The binder covers a largely single-helix surface near the C-terminus of a four helix bundle protein from the Microgenomates group. Leucine and isoleucine side chains run along this surface, interspersed with charged and polar residues.

Target sequence: MDSEIKSYKDLKIWQLATELIIKSYRLLNTFPREEKFGIVSQAKDSVVSVAANIAESFGRYHFKDRLKFIYNSRGSLLETESHLIISEKLGFIKANNKSLYLEILLDIKILGIKINNYISSLSKTINHYKS

The starting design is a helical minibinder of 83 residues: DDDDDSDELIRLAIQVARAFVDGDRDEAARSFEKLLERLDKVPDNHDSTLDAVVEIFALAFQLFGGDPRARRRFEELERRVKR

The two are predicted to dock like this:
């Protein structure tokens, strides 16, 4: 009962993904207005999908189904990273936002590690049933 | 060994955070790249260390935002981690 997972909201990876969304929106909202329906829209969609896929995995009973959505979350995390790195190369990240950009990159790295650990945990359960 | 790895990650994170606070952009960039490289090598059982790294950066970046509460919290964290 203690520290049991009763909802996707109790998962550390979901909590970190939510914080990543908030920070990413702060950064993306500073981009040129011309990008509102360009890279800003694409990056907002991908970062929201990180958390959405984690939440959707929690609604699945079978570990194979959960694992599918966790892989999708990892894919969306990498897509978000790619959009932000490209945005920096395009000059959309101004000097006063460089520290927020670096914080987001660090959060993405750490969340990726924690997602991989969660995948490993789920994969052990699947391999148990296959043996 | 694992304690040395955790200590090194924490010290590097503080080094990056301090460089940002001091406005030393070149040191911040260099130490940040080292931190990212070191994170790629983290063993699986370092979750609490990773959480500490996130907290250190969150406090340092709040300080860049001019939050006076973040300054006190960051300095308190440095004292608790010091050798």
């Amino acid at each position: 009962m203690d520290s049991e997972i009763k909802s996707y909201k109790d998962l550390k990876i979901w909590q970190l993904a939510t914080e990543l969304i908030i920070k990413s929106y702060r950064l993306l909202n500073t981009f040129p207005r011309e990008e509102k329906f360009g890279i800003v829209s694409q990056a907002k969609d991908s970062v929201v999908s990180v958390a959405a896929n984690i939440a959707e995995s929690f609604g699945r009973y079978h570990f194979k189904d959960r694992l599918k959505f966790i892989y999708n979350s990892r894919g969306s995390l990498l897509e978000t990273e790619s959009h932000l790195i490209i945005s920096e190369k395009l000059g959309f990240i101004k000097a006063n936002n460089k520290s927020l950009y670096l914080e987001i990159l660090l959060d993405i790295k750490i969340l990726g590690i924690k997602i991989n650990n969660y995948i490993s945990s789920l994969s052990k359960t699947i391999n148990h049933y296959k043996s | 060994d694992d304690d040395d790895d955790s200590d090194e990650l924490i010290r590097l994170a503080i080094q990056v955070a301090r460089a940002f606070v001091d406005g030393d952009r070149d040191e911040a960039a260099r130490s940040f790249e080292k931190l990212l490289e070191r994170l790629d090598k983290v063993p699986d059982n370092h979750d609490s260390t990773l959480d500490a790294v996130v907290e250190i950066f969150a406090l340092a970046f709040q300080l860049f935002g001019g939050d006076p509460r973040a300054r006190r919290r960051f300095e308190e964290l440095e004292r608790r981690v010091k050798r």

All structures and outcomes are computed rather than measured, with each change in binding reflecting how a prediction model rates the variant's interface. Every replacement is made in the binder, and each trial builds on, and is compared with, the best design so far.

## Trial 1: positions 47 and 58

The replacements p.Asp47Thr and p.Ala58Lys alter helix 3. The starting design cannot be placed reliably on the target, so neither original residue has assignable contacts. The variant is predicted to perform worse than the starting design and is dropped. Its placement is also uncertain, leaving no structural explanation.

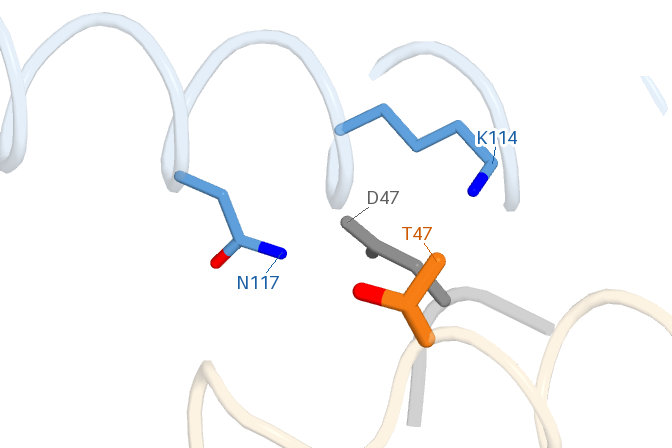
Close-up of p.Asp47Thr, with the old side chain in gray, the new one in orange, and target Lys114 and Asn117 in blue. Dashes in these pictures mark polar contacts in a single prediction; the discussion ignores those that don't recur across predictions.

## Trial 2: position 36

In helix 2, p.Leu36Met replaces a leucine whose contacts are likewise undefined. The model indicates a stronger interface, and the replacement is kept. The binder now has a defined position, with Met36 resting against target Leu106 and Lys109. Its longer, flexible side chain may reach the leucine and the hydrocarbon stem of the lysine more easily.

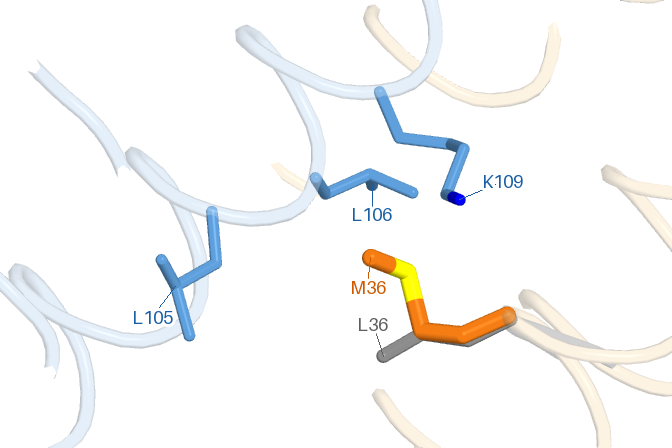
The p.Leu36Met site with target Leu105, Leu106 and Lys109.

## Trial 3: positions 44, 57 and 58

This trial combines p.Asp44Pro in a loop with p.Phe57Ala and p.Ala58Ser in helix 3. Binder Asp44 has no consistent partner, Phe57 lies against target Leu106, and Ala58 grazes target Glu103. The predicted effect is a tighter hold, and all three are carried forward.

Pro44 makes no lasting contact, Ala57 and Ser58 touch the target only lightly, and binder Leu39 gains target Ile110 while binder Phe32 loses target Leu105. Removing the bulky ring may let the helices settle together, although no single replacement can be credited.

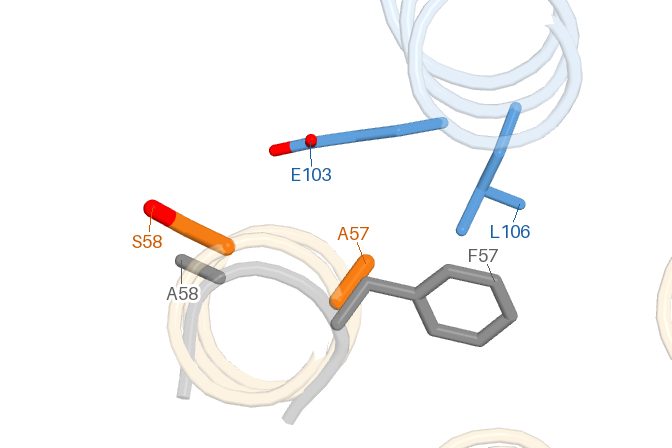
The replacements p.Phe57Ala and p.Ala58Ser with target Glu103 and Leu106.

## Trial 4: position 50

The replacement p.Leu50Trp enlarges a helix 3 residue nestled among target Ile110, Ile113 and Lys114. It sharply reduces predicted binding, and leucine stays. The model can no longer place the binder with confidence, suggesting that the indole ring is too large for this site.

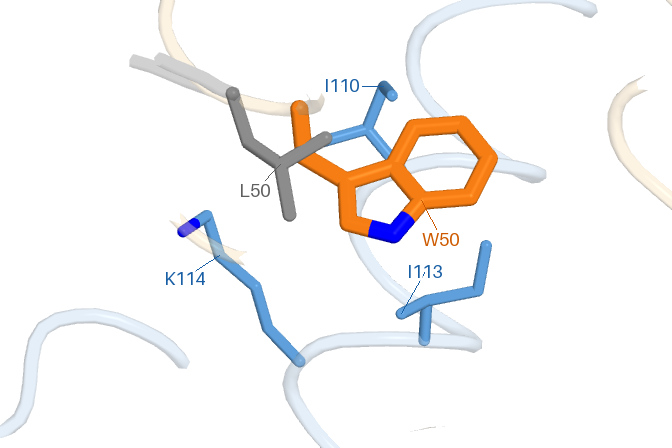
Close-up of p.Leu50Trp with target Ile110, Ile113 and Lys114.

## Trial 5: position 32

In helix 2, p.Phe32Tyr adds a hydroxyl to a ring that contacts target Leu102 and Leu106. The modelled complex seems about as tightly bound, so phenylalanine is retained. Tyr32 still leans on Leu102 and hydrogen-bonds to the backbone of both target leucines. Binder Asp47 gains a hydrogen bond to target Asn117, while binder Val53 loses target Leu106. The new bonds may merely offset lost packing and the cost of stripping water from the hydroxyl.

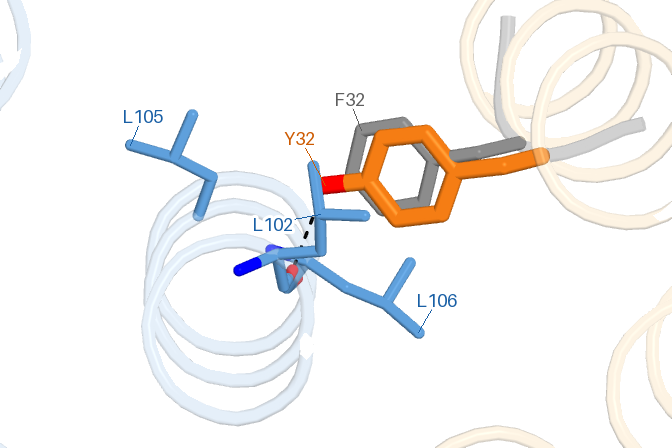
The p.Phe32Tyr site with target Leu102, Leu105 and Leu106.

## Trial 6: positions 50 and 61

Helix 3 receives p.Leu50Phe and p.Phe61Tyr. The leucine touches target Ile110, Ile113 and Lys114, and the phenylalanine touches target Leu100 and Glu103. The variant is predicted to perform worse than the best design so far and is set aside.

Tyr61 adds a hydrogen bond and packing with target Arg26, but Phe50 misses target Lys114 and binder Val42 loses target Ile113. A poorly fitting ring at position 50 could outweigh the gains, though the two effects are not separated.

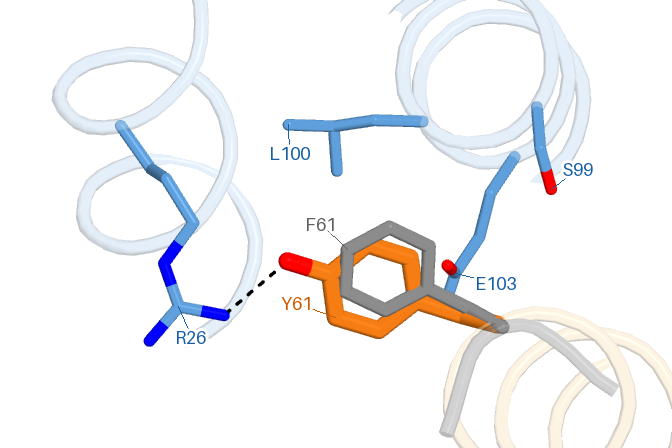
Close-up of p.Phe61Tyr with target Arg26, Ser99, Leu100 and Glu103.

## Trial 7: positions 35, 57 and 64

Here p.Leu35Tyr in helix 2 accompanies p.Ala57Val and p.Phe64Leu in helix 3. Binder Leu35 contacts target Leu106, Ala57 brushes target Glu103 and Leu106, and Phe64 meets target Ser99. The model indicates a much weaker interface, and none is kept.

Tyr35 and Val57 both press on target Leu106, while Leu64 only skims target Ser99. Binder Val42 and Val53 lose target Ile113 and Leu106, respectively. Added bulk around that leucine may prop the helices apart.

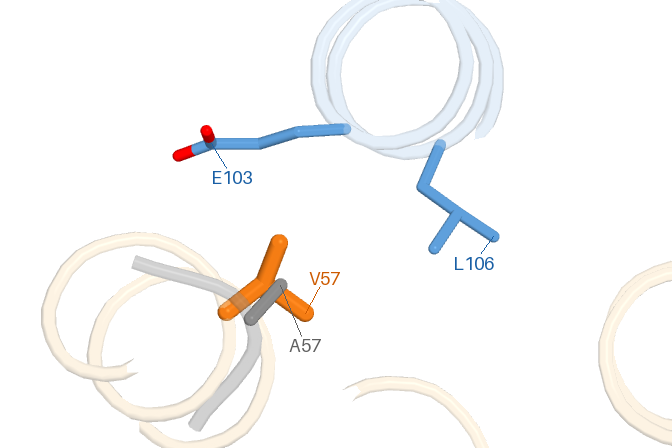
The p.Ala57Val site with target Glu103 and Leu106.

## Trial 8: positions 20 and 51

The replacements are p.Phe20Pro in helix 1 and p.Asp51Pro in helix 3. The phenylalanine covers target Ser99 and Leu102, and the aspartate forms a salt bridge with target Lys114. The expected hold is far looser, and both are discarded. No reliable placement emerges. Proline lacks the amide hydrogen needed within a helix, so either replacement could distort the binder, in addition to removing a contacting side chain.

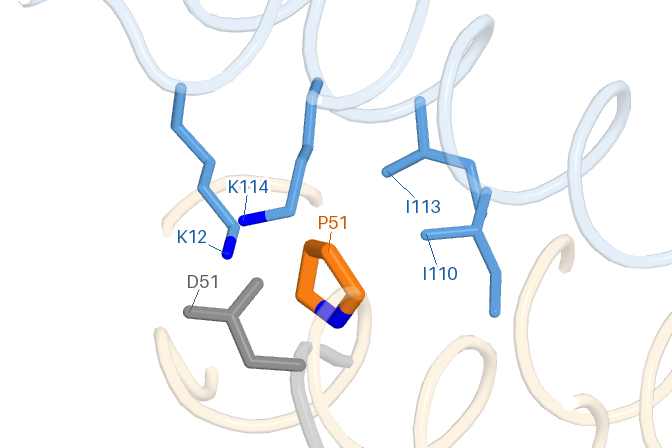
The p.Asp51Pro site, with the variant laid onto the earlier design's pose, and target Lys12, Ile110, Ile113 and Lys114.

## Trial 9: positions 20 and 35

This trial pairs p.Phe20Leu, at the contact with target Ser99 and Leu102, with p.Leu35Phe, at the contact with target Leu106. Together they greatly reduce predicted binding and are not adopted.

Leu20 keeps only target Ser99. Phe35 stays on target Leu106, but binder Val53 loses that residue, and binder Leu39 and Val42 both lose target Ile113. The resemblance to trial 7 suggests that a ring at position 35 disturbs nearby packing, although neither trial isolates it.

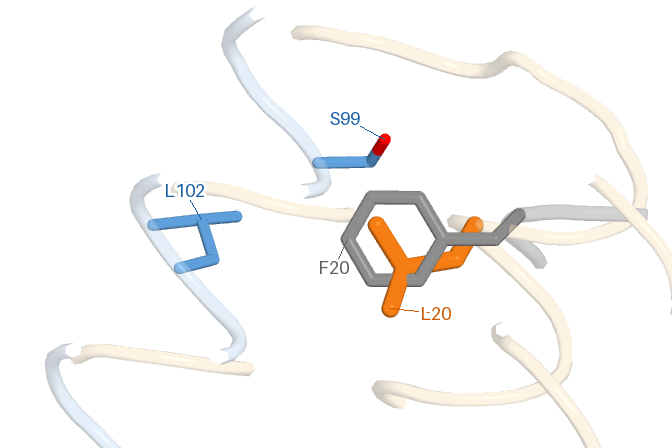
Close-up of p.Phe20Leu with target Ser99 and Leu102.

## Trial 10: position 53

In helix 3, p.Val53Tyr replaces a compact residue lying against target Leu106 and Ile110. The modelled complex seems much more loosely bound, and valine remains. The binder's position becomes uncertain, probably because a large ring with a polar tip cannot fit this hydrophobic space.

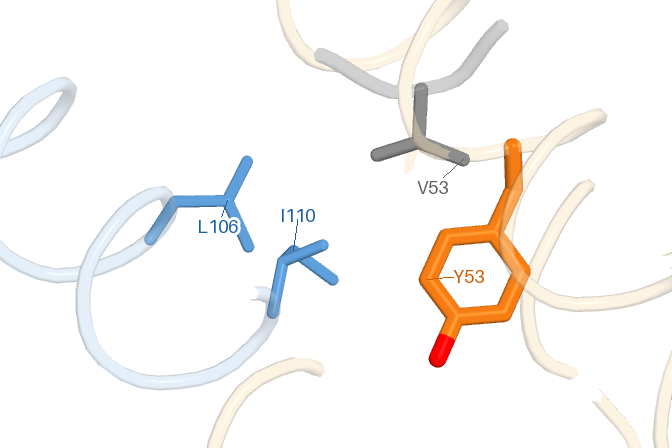
The p.Val53Tyr site with target Leu106 and Ile110.

## Trial 11: position 47

The replacement p.Asp47Gln alters a residue that engages target Lys114 through a salt bridge and a backbone hydrogen bond. The variant is predicted to perform worse than the best design so far and is dropped. Gln47 hydrogen-bonds to the same lysine, but a neutral amide apparently cannot make up for the lost charge pairing.

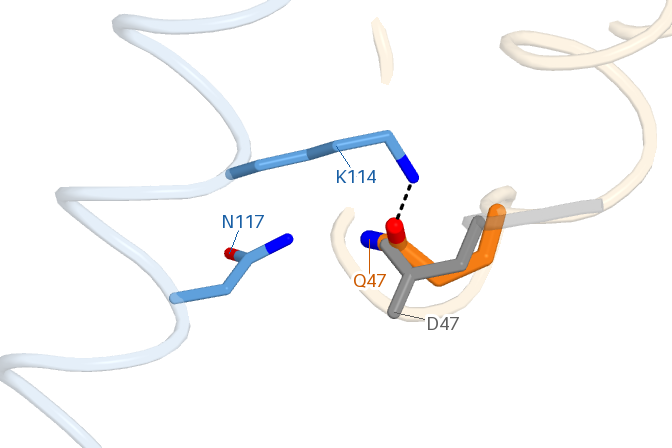
Close-up of p.Asp47Gln with target Lys114 and Asn117.

## Trial 12: position 64

With p.Phe64Val, a small branched residue replaces the ring resting on target Ser99. According to the model this strengthens the interface, and it is carried forward. Val64 has no persistent target contact at this stage, so the contacts do not explain the gain.

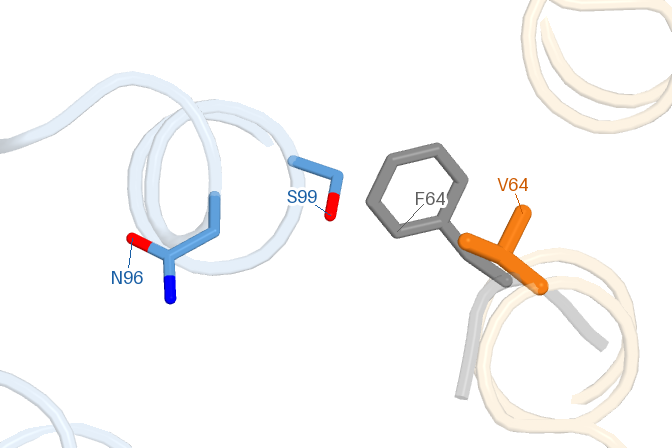
The p.Phe64Val site with target Asn96 and Ser99.

## Trial 13: positions 20, 40 and 50

The replacements p.Phe20Tyr, p.Asp40Lys and p.Leu50Phe span three helices. Binder Phe20 contacts target Ser99 and Leu102, Asp40 forms a salt bridge with target Lys109, and Leu50 meets target Ile110, Ile113 and Lys114. The computed hold is far looser, and the set is rejected.

The binder shifts, Tyr20 retains only target Ser99, and neither Lys40 nor Phe50 keeps a stable contact. Helix 2 also loses packing against target Leu106 and Ile110. Repulsion between the two lysines plausibly contributes, as may the ring at position 50.

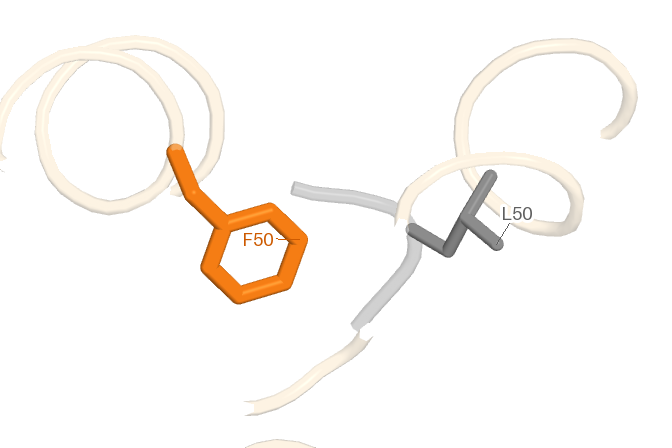
The p.Leu50Phe site, with the old binder laid onto the new pose and no target residue near enough to draw.

## Trial 14: positions 32, 47 and 61

This trial introduces p.Phe32Tyr, p.Asp47Ser and p.Phe61Ile. At this point binder Phe32 touches target Leu102, Asp47 pairs with target Lys114, and Phe61 lies on target Ser99 and Glu103. The combination reduces predicted binding steeply and is not kept.

The complex is too uncertain for new contacts to be assigned. Since Tyr32 alone makes little difference in trial 5, the lost charge at position 47 or the isoleucine at position 61 is the likelier cause.

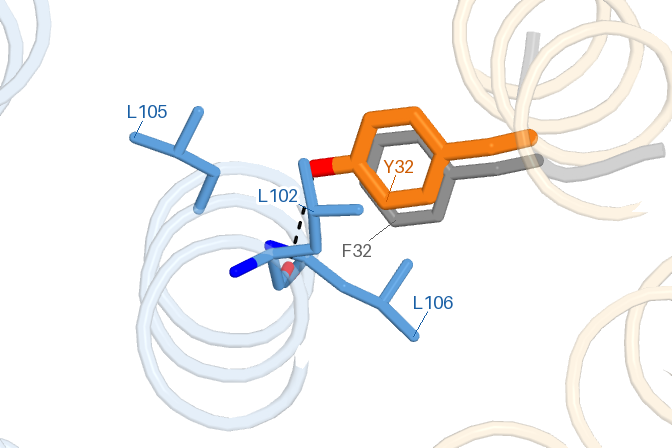
Close-up of p.Phe32Tyr with target Leu102, Leu105 and Leu106.

## Trial 15: positions 50 and 53

The replacements p.Leu50Ile and p.Val53Lys occupy neighbouring turns of helix 3. Both original residues touch target Ile110, with the leucine also reaching target Ile113 and Lys114, and the valine target Leu106. The modelled complex seems far more loosely bound, and neither is retained. No dependable arrangement is found. Burying a lysine among hydrophobic residues is probably costly, although the altered branching at position 50 may also matter.

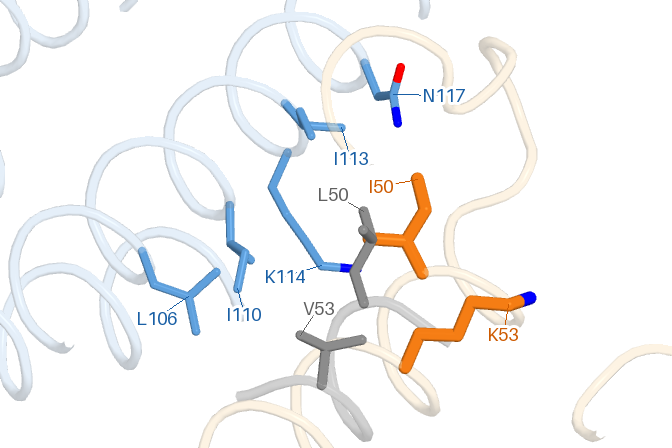
The replacements p.Leu50Ile and p.Val53Lys with target Leu106, Ile110, Ile113, Lys114 and Asn117.

## Trial 16: positions 54 and 60

Helix 3 receives p.Val54Met and p.Ala60Gly. The valine contacts target Ile110, whereas the alanine has no regular target partner. The variant is predicted to perform better than the best design so far, and both replacements are kept.

Met54 retains target Ile110 and extends to target Asp107 and Leu16, while Gly60 remains uninvolved. Binder Met36 and Phe61 gain target Leu105 and Leu102, respectively, though binder Val53 loses target Leu106. Methionine's reach is a plausible explanation, but a contribution from glycine cannot be excluded.

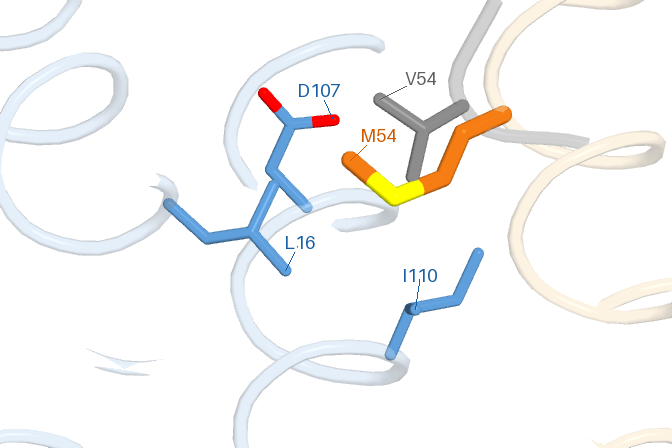
The p.Val54Met site with target Leu16, Asp107 and Ile110.

## Trial 17: position 32

In helix 2, p.Phe32Pro removes a ring that now touches target Leu102 and Leu106. The model indicates a weaker interface, so phenylalanine stays. Pro32 keeps only target Leu102, and binder Leu50 and Val53 both lose target Ile110. These distant losses suggest that proline alters how the helices sit, besides offering less surface.

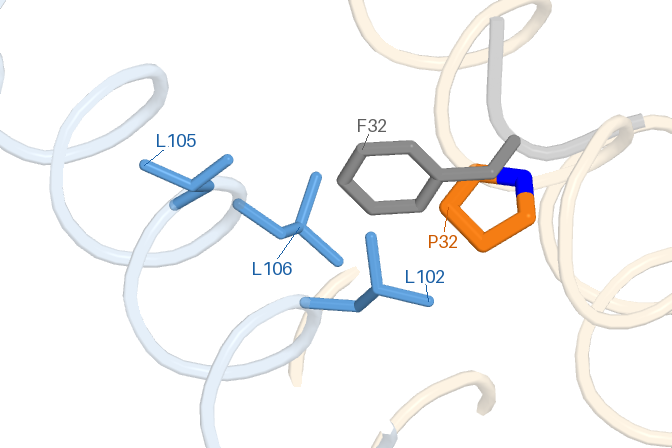
Close-up of p.Phe32Pro with target Leu102, Leu105 and Leu106.

## Trial 18: positions 20 and 61

The replacements p.Phe20Glu and p.Phe61Thr exchange two rings for polar side chains. Binder Phe20 rests on target Ser99 and Leu102, and Phe61 on target Leu102 and Glu103. The predicted hold is tighter, and both are adopted.

Glu20 touches and hydrogen-bonds to target Ser99. Thr61 hydrogen-bonds to target Ser99, including its backbone, and Glu103, while fitting against target Ser99 and Leu100. Elsewhere, hydrophobic contacts are both gained and lost. This polar end of the site appears to suit well-placed hydrogen-bonding groups, although each replacement's share is unknown.

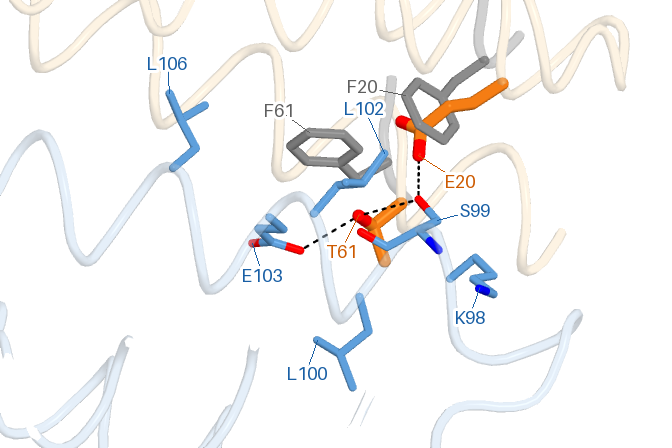
The replacements p.Phe61Thr and p.Phe20Glu with target residues including Ser99, Leu100, Leu102 and Glu103.

## Trial 19: position 53

The replacement p.Val53Leu adds one carbon to the residue facing target Leu106 and Ile110. It does essentially nothing to predicted binding, and valine is retained. Leu53 keeps only target Ile110. Binder Ala57 gains packing against target Glu103, while binder Leu39, Val42 and Thr61 give up some of theirs. A modest aliphatic enlargement seems to be absorbed by small adjustments.

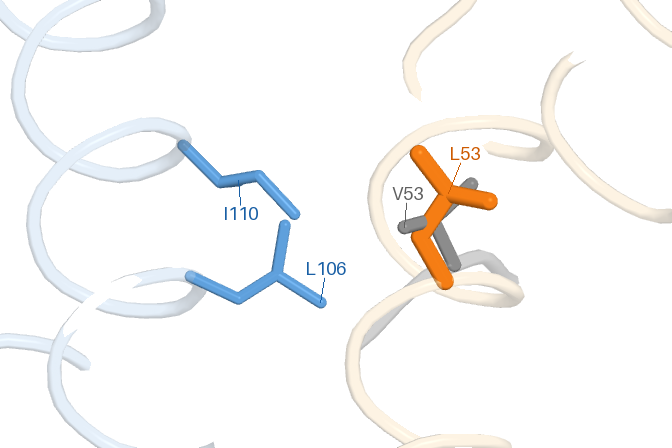
Close-up of p.Val53Leu with target Leu106 and Ile110.

## The resulting design and the target's preferences

The best design overall comes from trial 18. It carries p.Phe20Glu, p.Leu36Met, p.Asp44Pro, p.Val54Met, p.Phe57Ala, p.Ala58Ser, p.Ala60Gly, p.Phe61Thr and p.Phe64Val. Its interface is confidently modelled, and it is predicted to bind far better than the starting design.

Final sequence: DDDDDSDELIRLAIQVARAEVDGDRDEAARSFEKLMERLDKVPPNHDSTLDAVMEIASLGTQLVGGDPRARRRFEELERRVKR

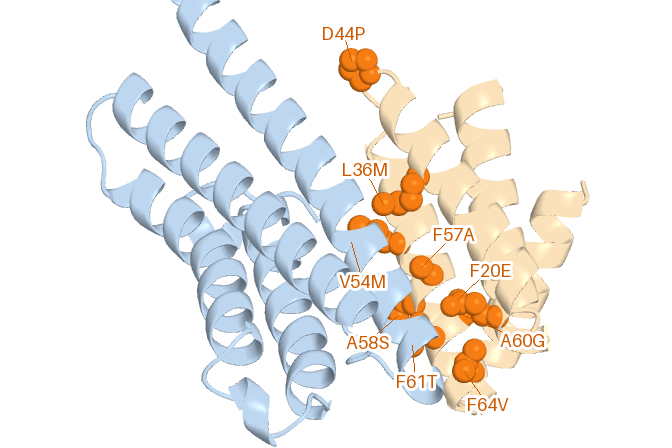
The whole final complex, with the target in pale blue, the binder in pale orange, and side chains that differ from the start as orange spheres.

The predictions favor a closely fitted hydrophobic centre over target Leu102, Leu105, Leu106, Ile110 and Ile113. The binder supplies it through an aromatic residue at position 32, aliphatic residues at 35, 39, 42, 50 and 53, and flexible methionines at 36 and 54, with a small residue at 57.

Around this centre, they favor acidic residues at binder position 40, facing target Lys109, and at 47 and 51, facing target Lys114. Near target Ser99 and Glu103, the preferred binder combination is hydrogen-bonding Glu20 and Thr61 with a compact Val64, which touches the serine in the final model.

The predictions argue against large rings at binder positions 50 and 53, loss of the charge at 47, and proline at 32. Rings at 35, lysine at 40 or 53, and proline at 20 or 51 also appear unfavorable. That evidence, like the preferences at 20, 54, 57 and 61, comes only from combined replacements and is correspondingly less certain.